# Tuning an antibody Fv against a Microvirga BON domain-containing protein

The starting design was a 228-residue antibody Fv, modelled against a helix and the neighboring loops of a BON domain-containing protein from Microvirga.

Target sequence: MPDLHVLTSNQQPMDQDNNIVLTEVVRPGRGMEYTVTVSIDGTAIAVSGPFLTLDDAVDQANDQAKHYALDPIYFRREQA

Starting design: VH: QVQLKESGPGLVAPSQSLSITCTVSGFSITYSAMSWIRQPPGKGLEWLGVIRFLDSTNYNSAFLSRLSISKDNSKSQVFLKMNSLQTDDTAIYYCVRSKSRGLDVWGAGTTVTVSS VL: DVLMTQTPLSLPVSLGDQASISCRSSQSLVLSNGNSILEWYLQKPGQSPQLLIYKASNRASGVPDRFSGSGSGTDFTLKINRVEAEDLGLYYCFQPLYTPRTFGGGTKLEIK

The two are predicted to dock like this:
Amino acid sequence: MPDLHVLTSNQQPMDQDNNIVLTEVVRPGRGMEYTVTVSIDGTAIAVSGPFLTLDDAVDQANDQAKHYALDPIYFRREQA
Amino acid sequence: QVQLKESGPGLVAPSQSLSITCTVSGFSITYSAMSWIRQPPGKGLEWLGVIRFLDSTNYNSAFLSRLSISKDNSKSQVFLKMNSLQTDDTAIYYCVRSKSRGLDVWGAGTTVTVSS
Amino acid sequence: DVLMTQTPLSLPVSLGDQASISCRSSQSLVLSNGNSILEWYLQKPGQSPQLLIYKASNRASGVPDRFSGSGSGTDFTLKINRVEAEDLGLYYCFQPLYTPRTFGGGTKLEIK
Repeated sequence: MPDLHVLTSNQQPMDQDNNIVLTEVVRPGRGMEYTVTVSIDGTAIAVSGPFLTLDDAVDQANDQAKHYALDPIYFRREQA
Repeated sequence: QVQLKESGPGLVAPSQSLSITCTVSGFSITYSAMSWIRQPPGKGLEWLGVIRFLDSTNYNSAFLSRLSISKDNSKSQVFLKMNSLQTDDTAIYYCVRSKSRGLDVWGAGTTVTVSS
Repeated sequence: DVLMTQTPLSLPVSLGDQASISCRSSQSLVLSNGNSILEWYLQKPGQSPQLLIYKASNRASGVPDRFSGSGSGTDFTLKINRVEAEDLGLYYCFQPLYTPRTFGGGTKLEIK
């Protein structure tokens, strides 16, 4: 189980250009959806999901963090 | 071995509160979505709510005023509390793990009877 | 709330028959990636429900290939190619996309 670094509304990844962010999207009237975004040199190069549960998204994020040598995995909550 | 086990009071008087504990083994509930579902006698399944990472919850609006779901990650326990019980709250109550690939693990359920 | 309407309510069959169960949702169940998010469950007598199908057409692990799901959007079908005794019980469709998440009313598959 990785430790997720939770970003509050005021926070950004330490490396703003090279990061992996797991985003929880809250949509009115719907459940939670999760996406995994890998950014390299300021560009989102991979977007995985949406996943309906966080632990499925974490599994994907672990694989991609290992592949792109990104640490830590960030967690962000967004309103749709 | 993944296992969910519900433990509840069995018999509850009307107007009283219900508390059920789901004890989880075989996985960590920290990042998991854990749902409560009930089945009244001879009737279908009714989704009550879910708890997720950082205690994020969604409740069925029909129960919103009297339902509370909580958890203790360190004890691997999920809790259901329902207030103001009536006889039509008689049901089997299930603790369930929710995944993107469906509700993959169900407890055996605990029967709650609301009767005077 | 998303209403999930199953038909028929009761489906008497002989062993070896093909069975077909319909589920219709009051709202589209399509996720942003194009997948239809609809699940099927079987509850055998005296047991907890078990997952059969997820994302409308994907069989869960260990589910025999005589079970198949089809449909998209609002209209979905579960088919059982050759019914066996172990297939008897209550079938439910379920949408996990909208809150509250909702089940269909159920279909009882039983012997004639």

Each variant's structure and change in binding were computed, not measured. Numbering is sequential along each chain. Antibody residues are labelled heavy-chain or light-chain, and the rest belong to the target.

Heavy-chain Tyr31 and Phe53 covered a hydrophobic target patch that included Leu4, Val6, Leu54 and Phe75. In CDR-H3, heavy-chain Lys99 formed salt bridges with target Asp55 and Asp56, while heavy-chain Ser100 hydrogen-bonded to the backbone just before the helix. The light chain lay against target Pro50 and the Gly29 to Gly31 loop.

## Round 1: Light-chain N33W

When light-chain N33W was applied, predicted binding stayed flat. The CDR-L1 asparagine had rested on target Pro50, and tryptophan extended that contact to Gly49. The extra surface apparently added little, so the starting design remained the current lead.

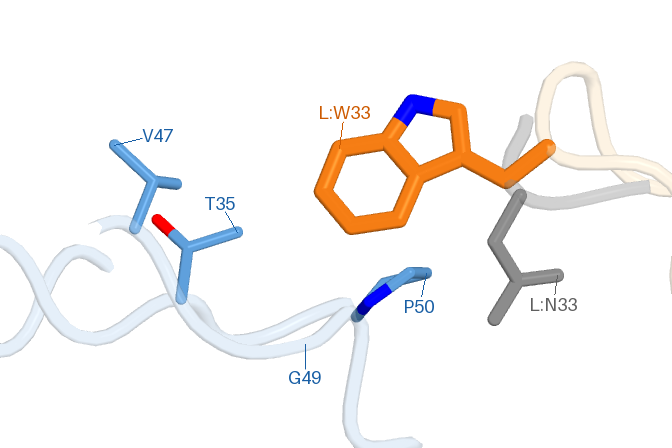
Light-chain N33W near target Gly49 and Pro50, with the old side chain gray, the new one orange and target residues blue. Only one of the repeated predictions is pictured each time, with dashes for its possible hydrogen bonds; some don't hold up in repeat predictions, and the text doesn't count them.

## Round 2: Heavy-chain S98L and light-chain L31N

Judged against the current lead, heavy-chain S98L with light-chain L31N improved predicted binding. In CDR-H3, leucine settled against target Thr53, which serine had only grazed. In CDR-L1, asparagine gave up the packing against target Pro50 and merely brushed Arg30. Elsewhere, heavy-chain Tyr31 gained contact with target Val58 and a backbone hydrogen bond to Asp55.

Better filling beside Thr53 may have outweighed the lost packing, but neither substitution was tested alone. Both were carried forward.

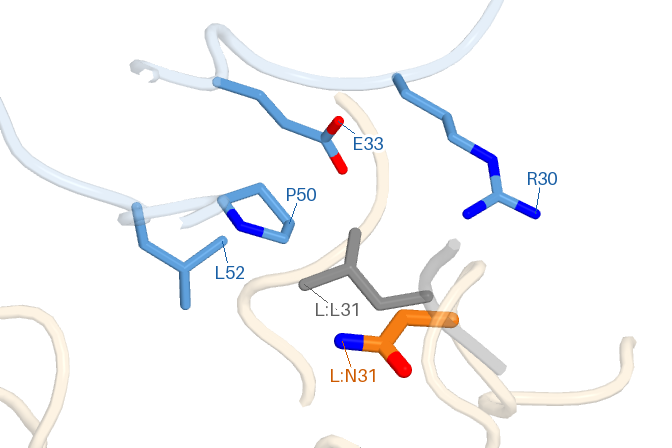
Light-chain L31N with target Arg30, Glu33, Pro50 and Leu52.

## Round 3: Heavy-chain Y31N and F53Y

Per the model, heavy-chain Y31N with F53Y probably impaired recognition severely. The CDR-H1 tyrosine had covered target Met1, Leu4, Leu54, Asp55 and Val58 and hydrogen-bonded to the N-terminal backbone. The CDR-H2 phenylalanine had sat among target Leu4, Val6, Leu54 and Phe75.

The variant could not be placed reliably and was dropped. Removing one ring or adding a hydroxyl to the other could each have disturbed this greasy patch.

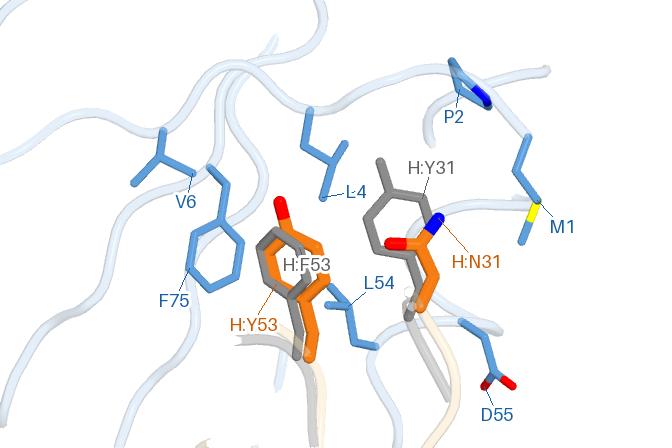
Heavy-chain Y31N and F53Y, laid onto the earlier pose, with target Leu4, Val6, Leu54 and Phe75.

## Round 4: Heavy-chain S100W

With heavy-chain S100W applied, predicted binding fell sharply. Serine had hydrogen-bonded to target Asp56 and the backbone of Leu52 and Thr53. No dependable binding mode emerged for tryptophan, which was probably too bulky for this close polar fit.

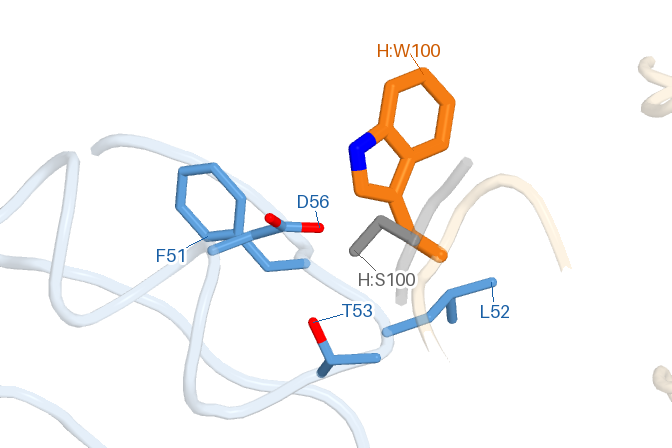
Heavy-chain S100W with target Phe51, Leu52, Thr53 and Asp56.

## Round 5: Heavy-chain F53W and S100K

Against the current lead, heavy-chain F53W with S100K greatly diminished predicted binding. One enlarged the ring facing target Val6 and Phe75, and the other put a long cation where serine had met the target backbone. Either could have caused crowding, but the modelled complex was too uncertain to tell.

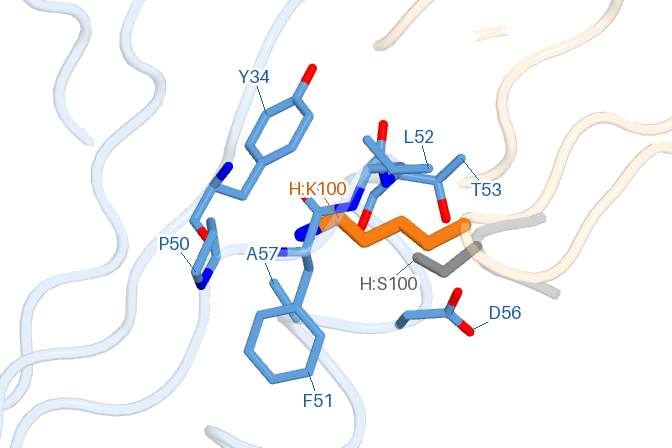
Heavy-chain S100K, laid onto the earlier pose, with target Leu52, Thr53 and Asp56.

## Round 6: Light-chain S32N

The model indicated that light-chain S32N probably impaired recognition. This CDR-L1 serine had skimmed target Arg30 and Pro50, and asparagine made similarly faint contact with Arg27, Arg30 and Glu33. The contacts did not explain the loss, and serine stayed.

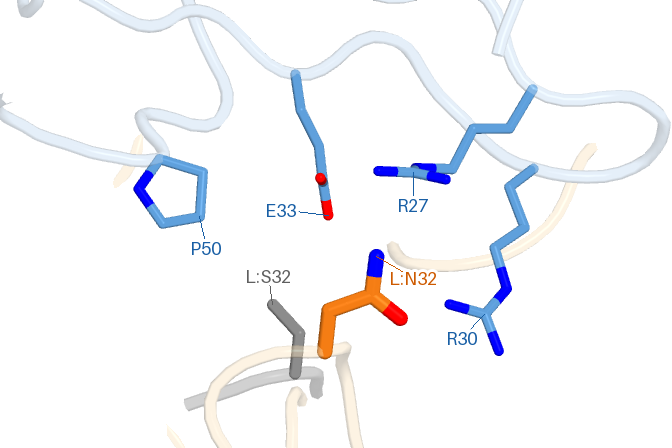
Light-chain S32N with target Arg27, Arg30, Glu33 and Pro50.

## Round 7: Heavy-chain L54Q and K99H

When heavy-chain L54Q and K99H went in together, predicted binding dropped steeply. The leucine had only lightly touched target Val6, Phe75 and Arg77, whereas the lysine had paired with Asp55 and Asp56. Histidine is shorter and mostly neutral, so lost salt bridges were a plausible cause. Without a trustworthy structure or separate variants, that remained an inference.

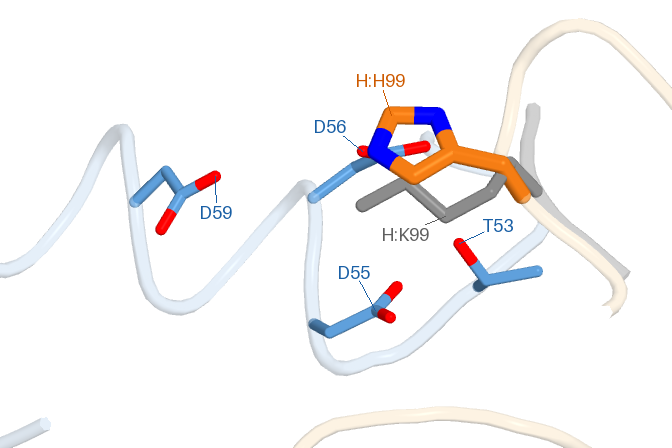
Heavy-chain K99H, laid onto the earlier pose, with target Asp55, Asp56 and Asp59.

## Round 8: Heavy-chain L54K and S100Q

Compared with the current lead, heavy-chain L54K with S100Q gave much weaker predicted binding. Lysine brought positive charge to a position near target Val6 and Arg77, while glutamine lengthened the side chain facing Leu52 and Thr53. The model found no convincing placement, and either substitution could have been responsible.

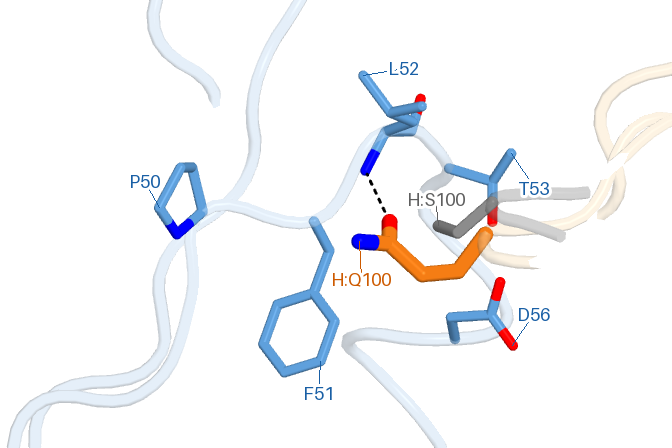
Heavy-chain S100Q with target Leu52, Thr53 and Asp56.

## Round 9: Heavy-chain S100D

Per the model, heavy-chain S100D probably enhanced recognition. Aspartate kept serine's hydrogen bonds to the backbone of target Leu52 and Thr53, traded a side-chain bond to Asp56 for one to Thr53, and added contact with Phe51.

A short carboxylate suits the exposed backbone NH groups near the start of a helix, which may have outweighed the like charge of target Asp56 nearby. This variant became the current lead.

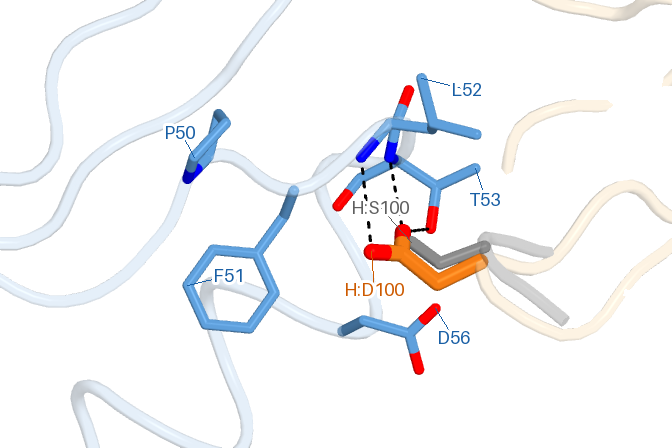
Heavy-chain S100D with target Phe51, Leu52, Thr53 and Asp56.

## Round 10: Light-chain N31R

Once light-chain N31R was applied, predicted binding went down. Asparagine had hardly reached target Glu33 and Pro50, whereas arginine lay against Pro50 and Leu52 and hydrogen-bonded to the Pro50 backbone. However, light-chain Ser32 lost its hydrogen bond to target Glu33. That loss, or the cost of ordering a flexible side chain, may have exceeded the gains.

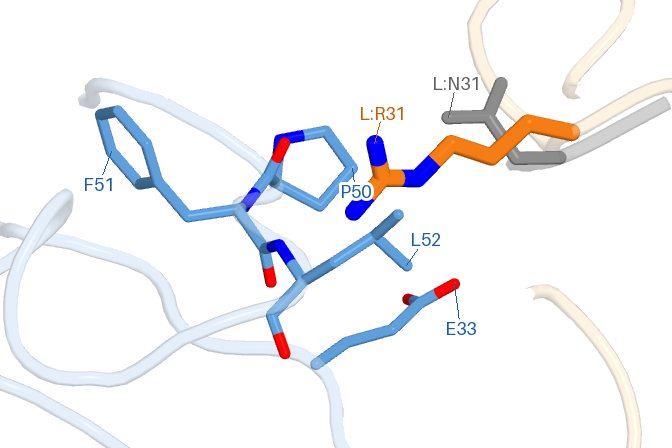
Light-chain N31R with target Glu33, Pro50 and Leu52.

## Round 11: Heavy-chain L54M

Judged against the current lead, heavy-chain L54M made no real difference to predicted binding. Leucine's packing against target Val6 gave way to glancing contacts with Val6, Phe75 and Arg77. A similarly sized hydrophobic residue seemed acceptable at this edge of the patch, and leucine was kept.

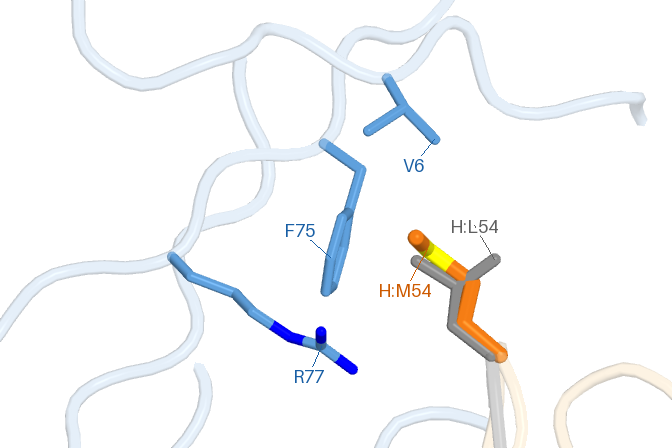
Heavy-chain L54M with target Val6, Phe75 and Arg77.

## Round 12: Heavy-chain D100M

According to the model, heavy-chain D100M probably damaged recognition badly. The variant had no reliable docked position. Methionine cannot reproduce aspartate's hydrogen bonds to target Leu52 and Thr53, which again suggested a need for a short, polar side chain.

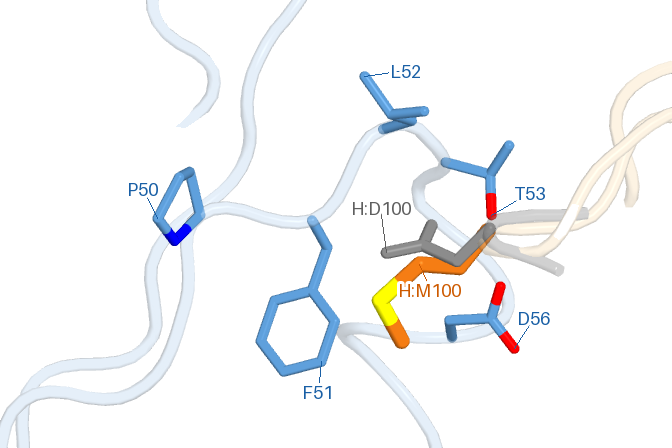
Heavy-chain D100M, laid onto the earlier pose, with target Leu52, Thr53 and Asp56.

## Round 13: Heavy-chain K99R

With heavy-chain K99R in place, predicted binding held about level. The salt bridges moved from target Asp55 and Asp56 to Asp56 and Asp59, while heavy-chain Tyr31 lost its backbone bond to target Asp55 and its contact with Val58. The acidic helix appeared to accept either cation, and lysine stayed.

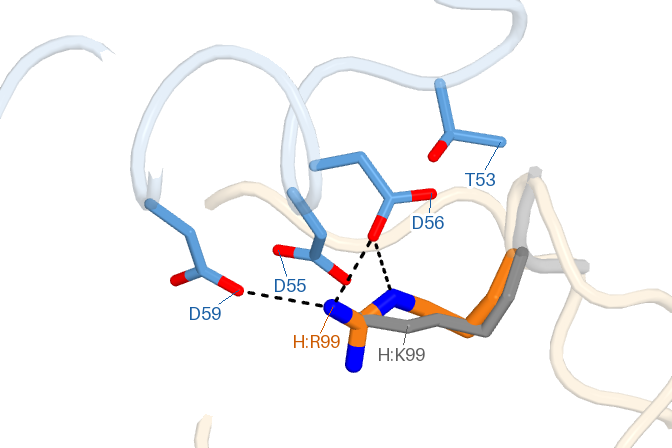
Heavy-chain K99R with target Asp55, Asp56 and Asp59.

## Round 14: Heavy-chain F53I

Relative to the current lead, heavy-chain F53I sharply diminished predicted binding. Phenylalanine had spanned target Leu4, Val6, Leu54 and Phe75, and the isoleucine variant yielded no credible complex. A smaller, beta-branched side chain probably could not fill the ring's space.

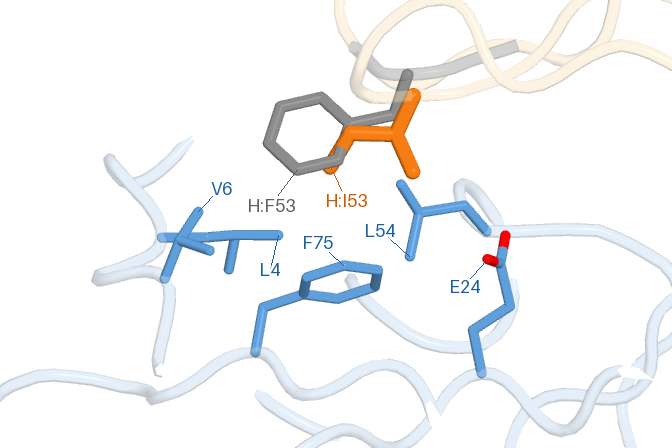
Heavy-chain F53I with target Leu4, Val6, Leu54 and Phe75.

## Round 15: Heavy-chain L54A

Per the model, heavy-chain L54A probably weakened recognition. Leucine had leaned on target Val6, but alanine made no lasting contact. Since methionine had been tolerated, the position seemed to need enough length to reach the patch.

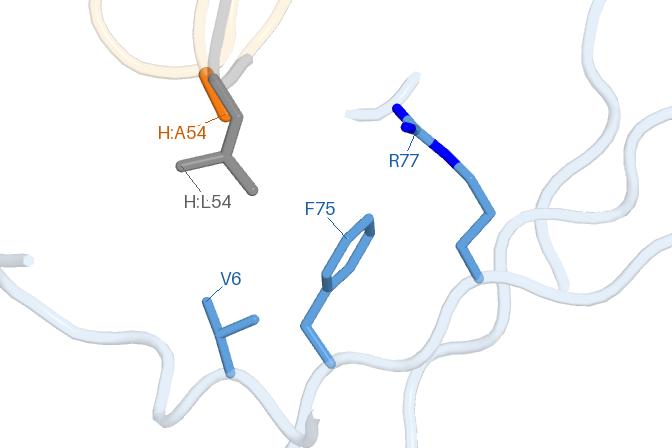
Heavy-chain L54A with target Val6, Phe75 and Arg77.

## Round 16: Heavy-chain F53L

When heavy-chain F53L was applied, predicted binding fell a long way. The model could no longer seat the antibody with any certainty. Leucine lacks isoleucine's beta branch yet fared similarly, pointing to the ring's size and flat shape as what suited the patch around target Val6 and Phe75.

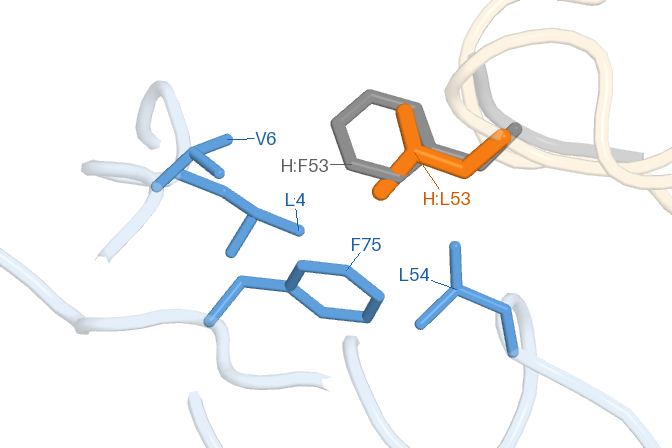
Heavy-chain F53L with target Leu4, Val6, Leu54 and Phe75.

## Round 17: Heavy-chain A33G and D100S

Set against the current lead, heavy-chain A33G with D100S reduced predicted binding. In CDR-H1, glycine lost alanine's slight contact with target Thr53. Serine still hydrogen-bonded to the target backbone but lacked aspartate's packing against Phe51. Undoing round 9 probably contributed, and glycine's share was unclear. Neither was kept.

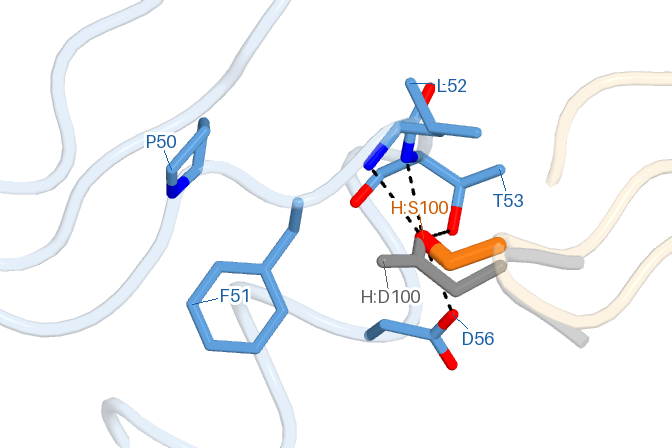
Heavy-chain D100S with target Phe51, Leu52, Thr53 and Asp56.

## Round 18: Light-chain N31L and T99E

The model suggested that light-chain N31L with T99E probably enhanced recognition greatly. The restored CDR-L1 leucine nestled against target Glu33, Pro50 and Leu52, where asparagine had made little contact. In CDR-L3, glutamate kept threonine's backbone hydrogen bond to target Gly29 and added packing against Gly31, without forming a salt bridge.

Light-chain Ser32 again lost its bond to target Glu33, so that bond was evidently dispensable. Closer packing on both target loops may explain the gain, though the credit could not be divided. Both substitutions were kept.

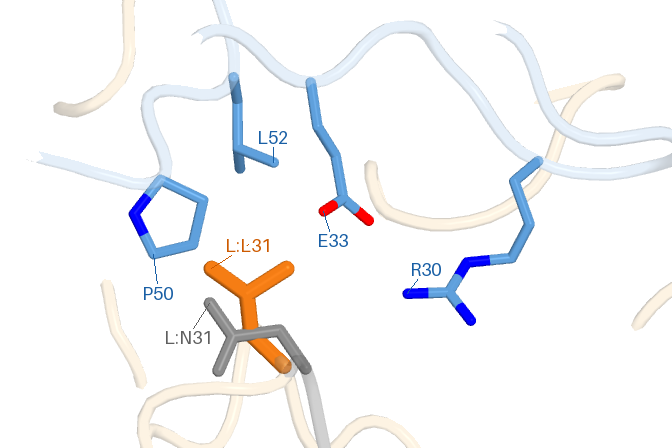
Light-chain N31L with target Arg30, Glu33, Pro50 and Leu52.

## The best design and what the target wants

The round 18 variant ranked best, with predicted binding far above the start and a confidently modelled interface. It differed from the start by heavy-chain S98L and S100D and light-chain T99E.

Final design: VH: QVQLKESGPGLVAPSQSLSITCTVSGFSITYSAMSWIRQPPGKGLEWLGVIRFLDSTNYNSAFLSRLSISKDNSKSQVFLKMNSLQTDDTAIYYCVRLKDRGLDVWGAGTTVTVSS VL: DVLMTQTPLSLPVSLGDQASISCRSSQSLVLSNGNSILEWYLQKPGQSPQLLIYKASNRASGVPDRFSGSGSGTDFTLKINRVEAEDLGLYYCFQPLYEPRTFGGGTKLEIK

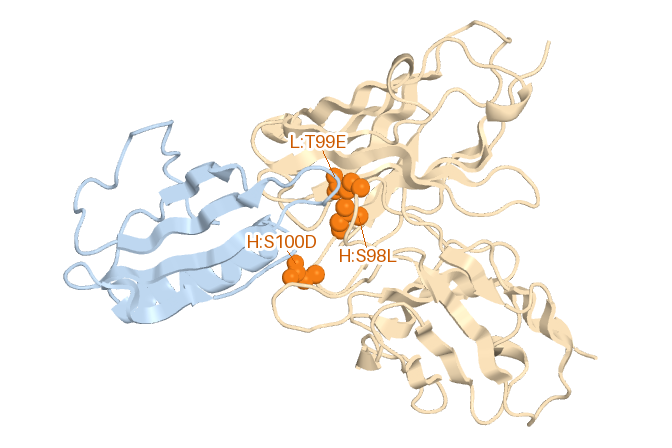
The final complex, with the target pale blue, the antibody pale orange and side chains that differ from the start as orange spheres.

On the target's hydrophobic patch, the predictions favored heavy-chain Phe53, flanked by leucine or methionine at heavy-chain position 54. Heavy-chain Tyr31 also made broad contact there, though it was never varied alone. At the acidic helix, they favored lysine or arginine at heavy-chain position 99 and a short hydrogen-bonding residue at heavy-chain position 100, with aspartate ahead of serine. Heavy-chain Leu98 and light-chain Leu31 and Glu99 added packing against the target's loops, each supported only by a paired substitution.

The predictions argued against aliphatic replacements for heavy-chain Phe53, long or bulky residues at heavy-chain position 100 and alanine at heavy-chain position 54. They also disfavored light-chain Asn32 and Arg31, even though the arginine made more contact than the residue it replaced.